# Fitting a minibinder to an arginine-rich face of isochorismatase

An arginine-rich surface poses an awkward chemical problem. Each arginine ends in a positive charge that seeks water or an acid, yet its stem and flat tip can also pack against nonpolar groups. This site on Deinococcus isochorismatase mixes arginines with leucines, a tryptophan and exposed backbone, so a binder must balance polar pairing against greasy contact.

The target sequence: MSDQIAQALLVLDAQRGDHQALEDADPRAADARLGIWRRAVTQARAGGVLVVFLQRDGAVGSDHEPLTRGWTLHPDFRVEERDVLLRVENDDAFTGSPLILELRSRGVSRLSVLALPGSAAEEATQQGAQQAGFAVSRWPEEGQ

The starting design, a 94-residue minibinder that faces the site with a four-stranded sheet: MSKEEREKRDKELEKLVEKEKGEILKKLGVKKVRFYVDDEDINIVLGFPEGHAELDKNKKGINIQIIDVSAKPEDVTEFLFILLDIAKKFVKSQ

This is the structural model for those sequences.
């Protein structure tokens, strides 16, 4: 796949609950990680890449319970008008969500995933993307 | 303050707002209000049928996001600041 105008960046673990443990334990490391992620999102937008935030709905009482602080996107991420924000209930963002439709309606054929290394969301969503027929790569593409 | 004490106070604040601001909540289409308030941070989320609005006050400043709501953004923003003031006063009165 060489058509970069048909690319999306899926941002999976961007909720405050996903980063809170590191923020509590090592705020400087948390800031550094979030800075890298924020730069990746900014670079994707500048390159005409569709940014898709996947906001997981968790169980009542969990760090991802809808409408709680942990469920909100970390404040370092701002959803812009051209971005897509989808609520999902599964680690595989493709399961039970309109993600395929959102991507295909925009002509997307190639995906990059931004997630916590080794997270269940990363692993499951990469598999779901491949099963749905998308080419999956790492962001930035040079680090593939 | 323990996490349990903060959560109890947050829920008391939520109930107070739902009771005292019910007419404004209905006018704006807000279905649910959630608070998080500690010594340094205040986070307010307004749930709408298809979206939400958030005010997050932390040491870096105030961030507001409004996602997929039908109410006018300026009305939602004004209400979020009203709720911020209520939250600050509520904590001081405790």
């Amino acid at each position: 796949m060489s058509d970069q105008i048909a690319q999306a960046l899926l941002v999976l673990d961007a909720q405050r609950g996903d980063h809170q443990a590191l923020e509590d334990a090592d705020p400087r490391a948390a800031d550094a990680r979030l800075g890298i992620w924020r730069r990746a999102v900014t670079q994707a937008r500048a390159g005409g890449v569709l940014v898709v935030f996947l906001q997981r709905d968790g169980a009542v009482g969990s760090d991802h319970e809808p409408l709680t602080r942990g469920w909100t996107l970390h404040p370092d991420f701002r959803v812009e008008e051209r971005d897509v924000l989808l609520r999902v209930e599964n680690d595989d963002a493709f399961t039970g969500s309109p993600l395929i439709l959102e991507l295909r309606s925009r002509g997307v054929s190639r995906l990059s995933v931004l997630a916590l290394p080794g997270s269940a969301a990363e692993e499951a969503t990469q598999q779901g993307a491949q099963q749905a027929g998308f080419a999956v790569s790492r962001w930035p593409e040079e680090g593939q | 303050m323990s996490k349990e004490e903060r959560e109890k106070r947050d829920k008391e604040l939520e109930k107070l707002v739902e009771k005292e601001k019910g007419e404004i909540l209905k006018k704006l289409g807000v279905k649910k209000v959630r608070f998080y308030v500690d010594d340094e941070d205040i986070n307010i989320v307004l749930g709408f049928p298809e979206g939400h609005a958030e005010l997050d006050k932390n040491k870096k400043g105030i961030n507001i996001q409004i996602i997929d709501v039908s109410a006018k953004p300026e009305d939602v923003t004004e209400f979020l600041f009203i709720l911020l003031d209520i939250a600050k006063k509520f904590v001081k009165s405790q």

Every structure and binding effect described here is computed, not measured. Each trial makes substitutions in the best binder so far, called the parent.

## The sheet facing target Trp71 and Thr72

Trial 1 puts phenylalanine in place of His52 and lysine in place of Gln65. The histidine rests on target Trp71, while the glutamine lies against target Arg78 and hydrogen-bonds to the backbone on either side of it. The variant outperforms the start in silico and becomes the parent. Binder Phe52 keeps the tryptophan contact, and Lys65 reaches target Leu73 while retaining the bond to target Phe77. A less polar ring plausibly suits tryptophan better, though either substitution could be responsible.

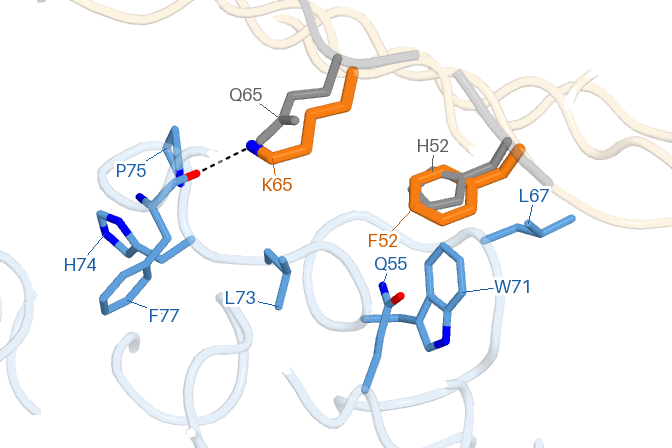
Lysine in place of Gln65 and phenylalanine in place of His52 near target Trp71, Leu73 and Phe77, with old side chains gray, new ones orange and target residues blue. Only one of the repeated predictions is pictured each time, with dashes for its possible hydrogen bonds; some don't hold up in repeat predictions, and the text doesn't count them.

Trial 2 tries histidine in place of Asn43, threonine in place of Val45, leucine in place of Glu54 and valine in place of Asn63. The originals meet target Arg69, Leu67, Thr72 and, faintly, Pro75, respectively. In silico, the combination underperforms by a wide margin. Binder His43 and Thr45 gain hydrogen bonds to target Thr72 and the Leu67 backbone, but binder Lys65 leaves target Leu73. The new bonds may not repay the cost of taking polar groups out of water.

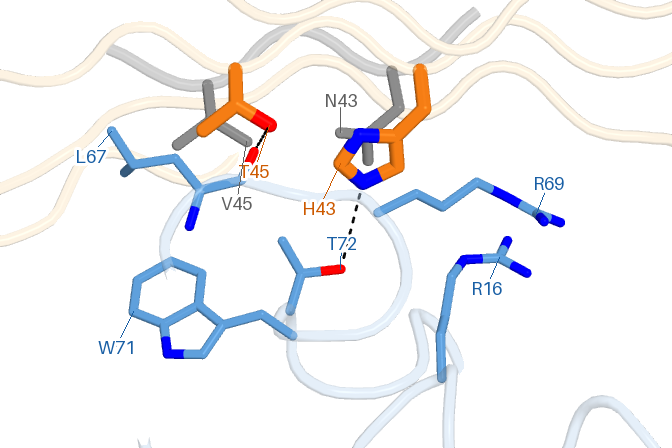
Histidine in place of Asn43 and threonine in place of Val45, beside target Leu67, Arg69 and Thr72.

## The charges at target Arg69 and Asp76

Trial 3 uses asparagine in place of Asp41 and arginine in place of Lys60, which form salt bridges with target Arg69 and Asp76, respectively. The pair greatly underperforms the parent in silico. The asparagine only grazes Arg69. The arginine bridges target Asp31 and Asp76 but sits near the like charge of target Arg38. Both that repulsion and the unreplaced bridge to Arg69 could contribute.

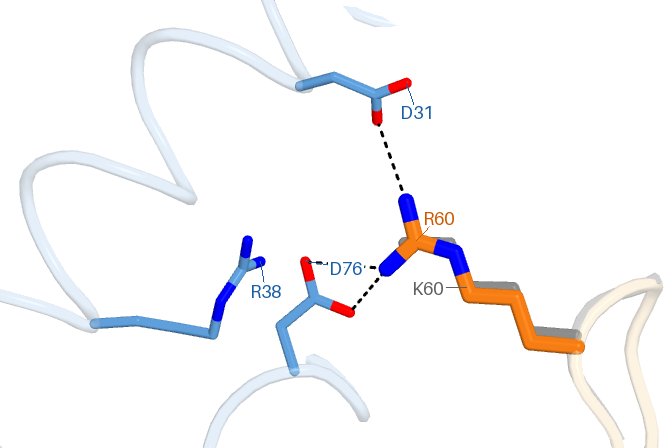
Arginine in place of Lys60, among target Asp31, Arg38 and Asp76.

The same bridging residues change in trial 4, with asparagine in place of Asp41 and glutamate in place of Lys60, plus lysine in place of Glu20, which has no lasting target contact. This design also underperforms heavily in silico. Both bridges disappear, and binder Lys65 loses its hold on target Leu73 and Phe77. Giving up charge pairs with nothing in return is the likely cost.

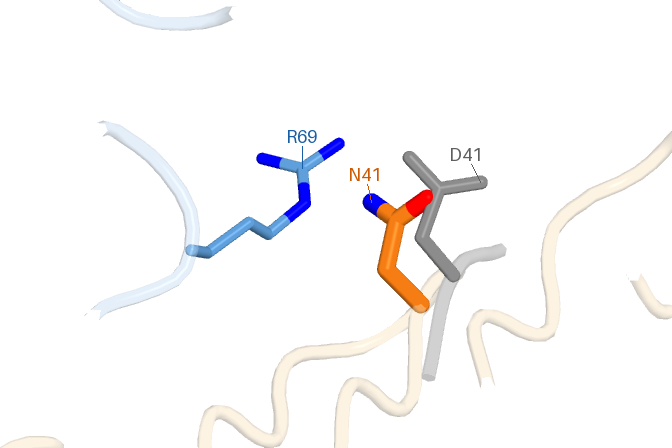
Asparagine in place of Asp41, next to target Arg69.

Trial 5 combines arginine in place of Lys32, glutamate in place of Asp41, valine in place of Phe52 and lysine in place of Asp56. The outgoing residues engage target Leu67, Arg69, Trp71 and Arg16, in that order. The result underperforms severely in silico, and no reliable bound arrangement emerges. With no contacts to inspect, the missing ring and the charge reversal beside Arg16 are only suspects.

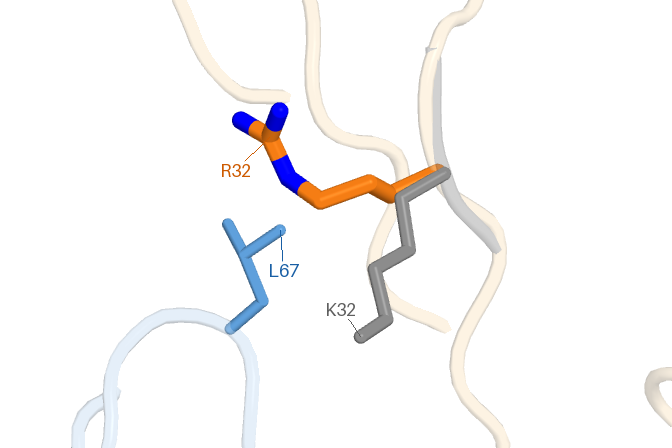
Arginine in place of Lys32 near target Leu67, with the variant laid onto the parent's pose.

Trial 6 brings phenylalanine in place of Tyr36, methionine in place of Glu54 and arginine in place of Lys60, whose target partners are Arg69, Thr72 and Asp76. It roughly ties the parent in silico. The binder shifts, and its Phe36 spreads across target Thr68, Arg69 and Thr72. Binder Asp38 takes over the Arg69 bridge from Asp41, while binder Arg34 loses its bridge to target Glu65 and the new arginine crowds target Arg38. Gains and losses appear to cancel, and the parent stays.

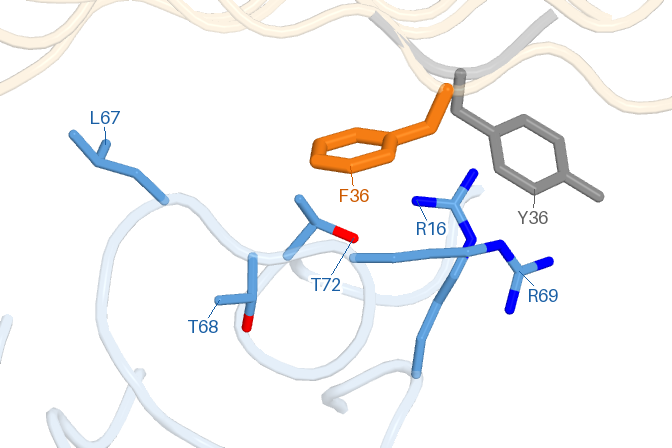
Phenylalanine in place of Tyr36 against target Thr68, Arg69 and Thr72, with the old binder laid onto the new pose.

In trial 7, the binder takes tryptophan in place of Tyr36 and glutamate in place of Asn43, both touching target Arg69, and threonine in place of Glu54, which bonds to target Thr72. Performance in silico is about level, so none is kept. The tryptophan covers target Thr68 and Arg69, and the glutamate bridges target Arg16 and Arg69. Binder Arg34 and Asp41 lose their bridges as Asp38 gains one, suggesting another even trade.

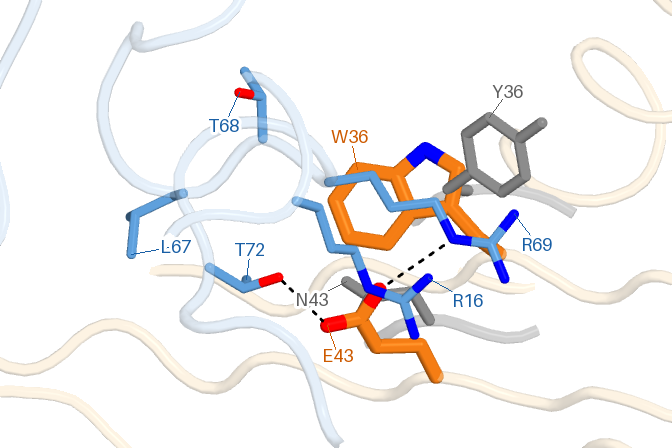
Glutamate in place of Asn43 and tryptophan in place of Tyr36, facing target Arg16, Thr68, Arg69 and Thr72.

## The target ridge from Leu67 to Phe77

Trial 8 sets histidine in place of both Phe52, on target Trp71, and Lys65, on target Leu73 and Phe77. It also puts glutamate in place of Ile82 and Lys92, helix residues outside the interface. The variant strongly underperforms in silico. Binder His52 still meets the tryptophan, but His65 merely brushes target Phe77 and Val79. That looser contact may matter, and a charge at the formerly nonpolar position 82 could unsettle the binder's own fold.

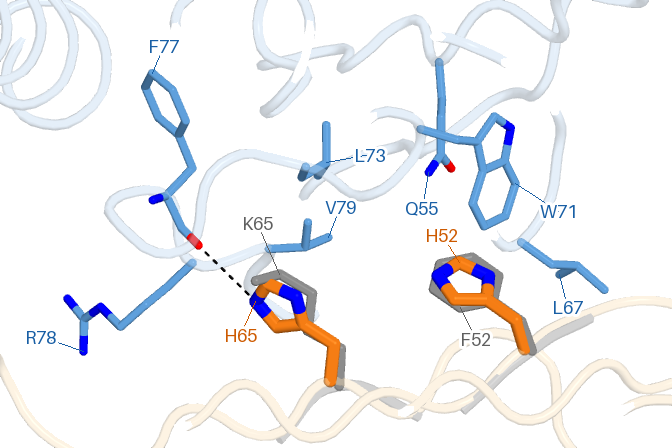
Histidine in place of both Lys65 and Phe52, near target Trp71, Leu73, Phe77 and Val79.

Trial 9 tests threonine in place of Arg34, tyrosine in place of Asp56 and isoleucine in place of Asn63. The arginine contacts target Glu65 and Leu67, the aspartate target Arg16 and Pro75, and the asparagine skims that proline. In silico, this set underperforms sharply. The tyrosine keeps both target neighbors and the threonine bonds to the Leu67 backbone, but the binder moves, and its Asn43, Glu54 and Lys65 lose contacts. Local fit may come at the expense of the wider sheet.

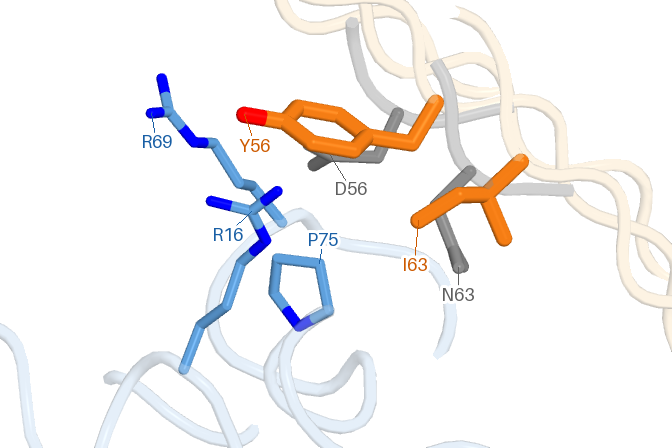
Tyrosine in place of Asp56 and isoleucine in place of Asn63, with target Arg16, Arg69 and Pro75.

Trial 10 has proline in place of Asp41, glycine in place of Phe52 and aspartate in place of Glu54, altering the partners of target Arg69, Trp71 and Thr72. It underperforms drastically in silico, and the binder cannot be placed with confidence. Proline and glycine both tend to destabilize strands, so the sheet itself may suffer.

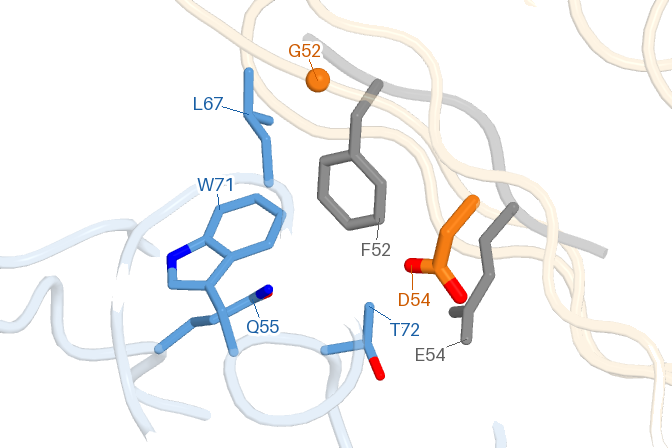
Glycine in place of Phe52 and aspartate in place of Glu54, by target Trp71 and Thr72.

Trial 11 pairs glutamate in place of Asn43, which leans on target Arg69, with arginine in place of Lys60, which bridges target Asp76. The pair underperforms the parent in silico. The glutamate again bridges target Arg16 and Arg69, but binder Arg34 releases target Glu65 and Leu67, and the new arginine approaches target Arg38. The added charge pairs apparently fail to cover those costs.

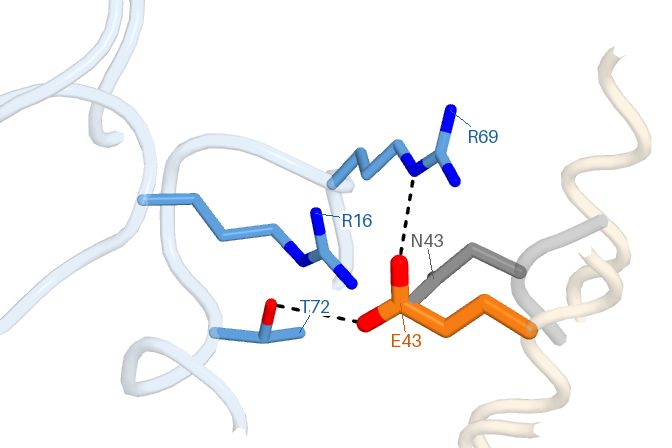
Glutamate in place of Asn43, amid target Arg16, Arg69 and Thr72.

Trial 12 puts phenylalanine in place of Tyr36 and asparagine in place of Asp41, both partners of target Arg69, along with lysine in place of Leu16 and Ser70, which lack steady target contacts. This variant outperforms in silico, and all four substitutions pass into the new parent. The binder shifts so that its Phe36 covers target Thr68, Arg69 and Thr72, its Asn41 meets target Pro75, and its Phe52 adds target Arg87. The lysines stay out of contact. Unlike in trials 3 and 4, binder Asp38 picks up the Arg69 bridge, which may explain why losing Asp41 is now tolerated.

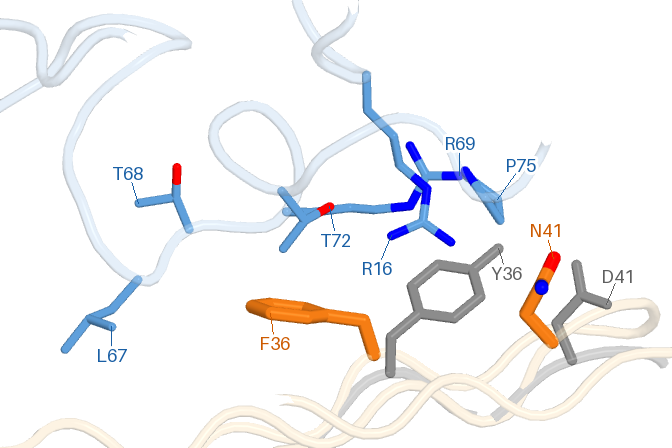
Phenylalanine in place of Tyr36 and asparagine in place of Asp41 near target Thr68, Arg69, Thr72 and Pro75, with the old binder laid onto the new pose.

## The sheet's center and its edge along target Arg78 and Leu85

Trial 13 introduces phenylalanine in place of Val45, methionine in place of Phe52, aspartate in place of Gly61 and threonine in place of Ile67. The valine lightly touches target Leu67, Trp71 and Thr72, and the glycine skims target Arg78. The old ring rests on target Trp71 and Arg87, the isoleucine on target Leu85. The design greatly underperforms in silico, yielding no trustworthy complex. Crowding at the center or lost nonpolar packing is possible, but no contacts confirm either.

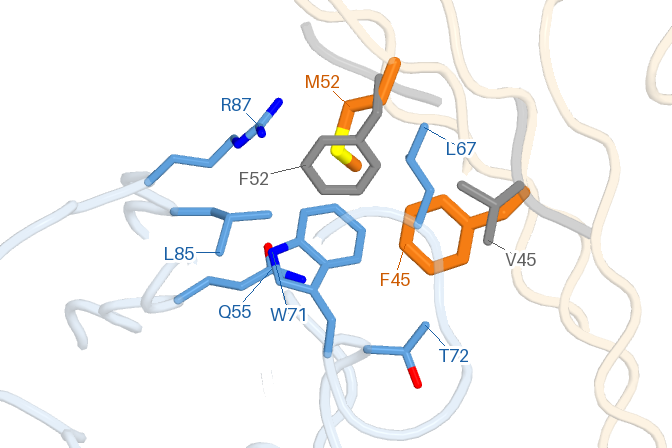
Methionine in place of Phe52 and phenylalanine in place of Val45, near target Leu67, Trp71 and Arg87.

Trial 14 carries tyrosine in place of Arg34, asparagine in place of Asp56, and leucine in place of both Ile62 and Lys65. In turn, the originals hold the target's Leu67 backbone, Arg16 charge, Arg78 backbone, and patch of Leu73, Val79 and Leu85. It too underperforms by far in silico. Its placement is uncertain, leaving the cause unresolved.

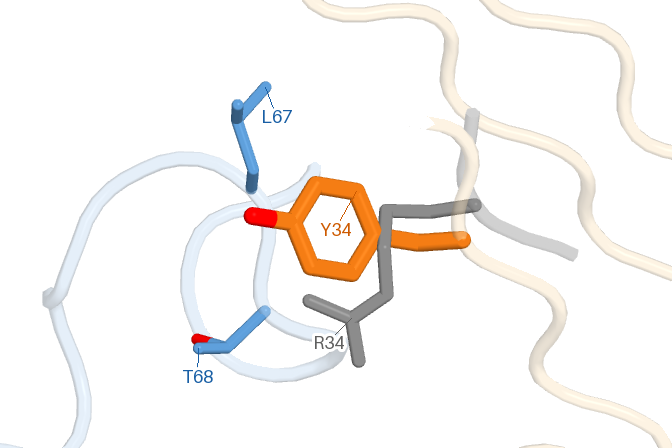
Tyrosine in place of Arg34, beside target Leu67 and Thr68.

Trial 15 installs tryptophan in place of both Val45, loosely against target Leu67, Trp71 and Thr72, and Asn63, which lies on target Arg78 and bonds to the target's Val79 backbone. In silico the pair underperforms badly, with no convincing docked structure. Such large rings may simply lack room.

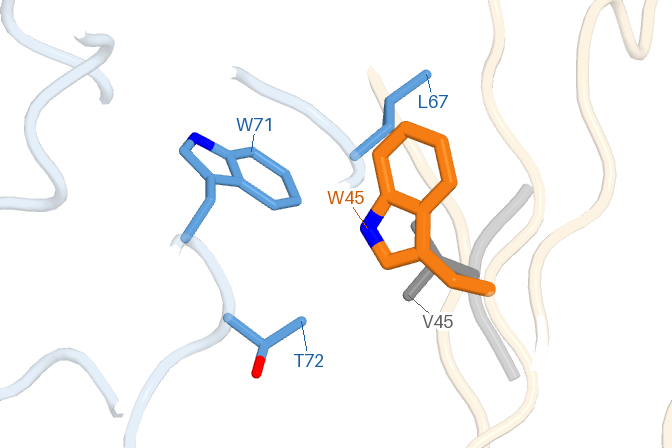
Tryptophan in place of Val45 near target Leu67, Trp71 and Thr72, with the variant laid onto the parent's pose.

## Around target Pro75 and Asp76

Trial 16 puts leucine in place of Asp56, arginine in place of Lys60 and leucine in place of Ile67. The aspartate bridges target Arg16, the lysine now sits near target Arg38, and the isoleucine touches target Leu85. The trio outperforms the parent in silico and is carried forward. Binder Leu56 settles on target Pro75, binder Arg60 restores the bridge to target Asp76, and binder Leu67 extends along target Leu85, Leu86 and Arg87. Target Arg16 gains a hydrogen bond from binder Asn43, perhaps offsetting its lost bridge. Broader packing and the restored charge pair may both help.

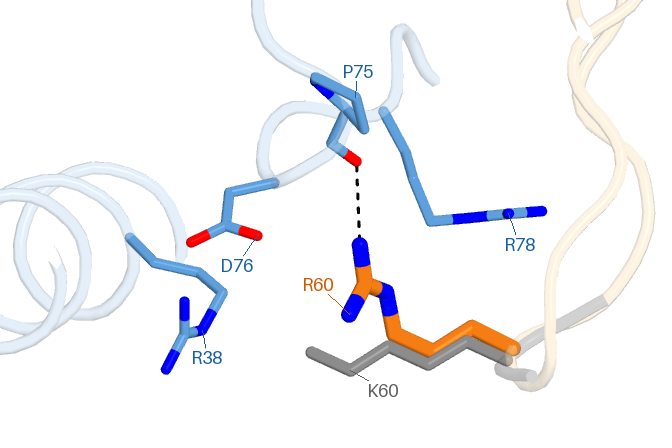
Arginine in place of Lys60, with target Arg38, Pro75, Asp76 and Arg78.

Trial 17 tries isoleucine in place of Phe36, which spans target Thr68, Arg69 and Thr72, and arginine in place of Asn58, which grazes target Pro75 and Arg78. The variant underperforms steeply in silico. The isoleucine reaches only Arg69. The arginine bonds to target Pro75 and bridges target Asp76, but binder Arg60 loses that same partner. The design seems to surrender ring packing while merely moving a salt bridge.

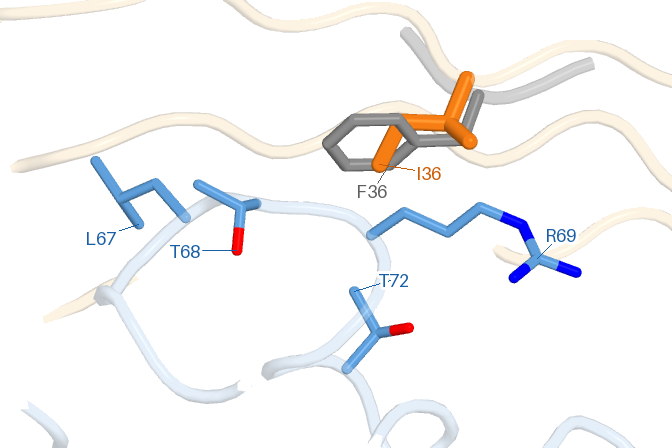
Isoleucine in place of Phe36, against target Leu67, Thr68, Arg69 and Thr72.

## The whole interface

The best design comes from trial 16 and also carries the substitutions of trials 1 and 12. It far outperforms the start in silico, with a confidently predicted interface.

Its sequence: MSKEEREKRDKELEKKVEKEKGEILKKLGVKKVRFFVDDENINIVLGFPEGFAELLKNKRGINIKILDVKAKPEDVTEFLFILLDIAKKFVKSQ

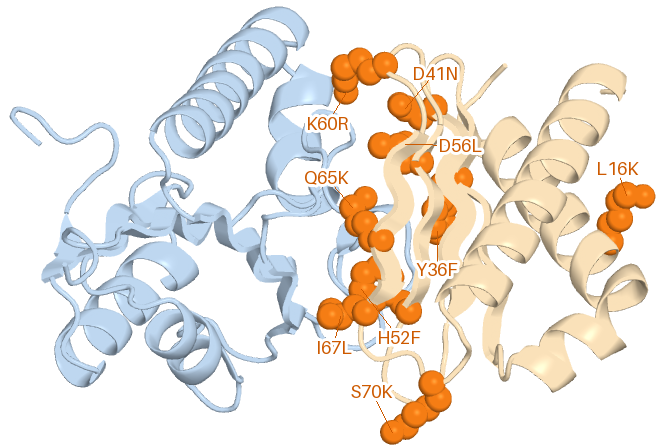
The final complex, with the target pale blue, the binder pale orange and side chains that differ from the start as orange spheres.

Because no substitution is tested alone, the lessons concern combinations. The predictions favor aromatic rings at binder positions 36 and 52, one over target Thr68, Arg69 and Thr72, the other against target Trp71 and Arg87. They favor leucines at binder positions 56 and 67 for target Pro75 and the Leu85 strand, with the long stem of binder Lys65 on target Val79 and Leu85.

Around that packing, they favor well-placed polar partners: an acid for target Arg69, here binder Asp38, a base at binder position 60 for target Asp76, and binder Asn43 for target Arg16. Binder Arg34, Ile62 and Asn63 add hydrogen bonds involving the backbone.

The modelled outcomes argue against combinations that put bulky rings at binder position 45, strip the ring from 36 or 52, bring proline or glycine into the strands, or leave target Arg69 without an acid. A new salt bridge is not expected to help much if it only displaces an existing one.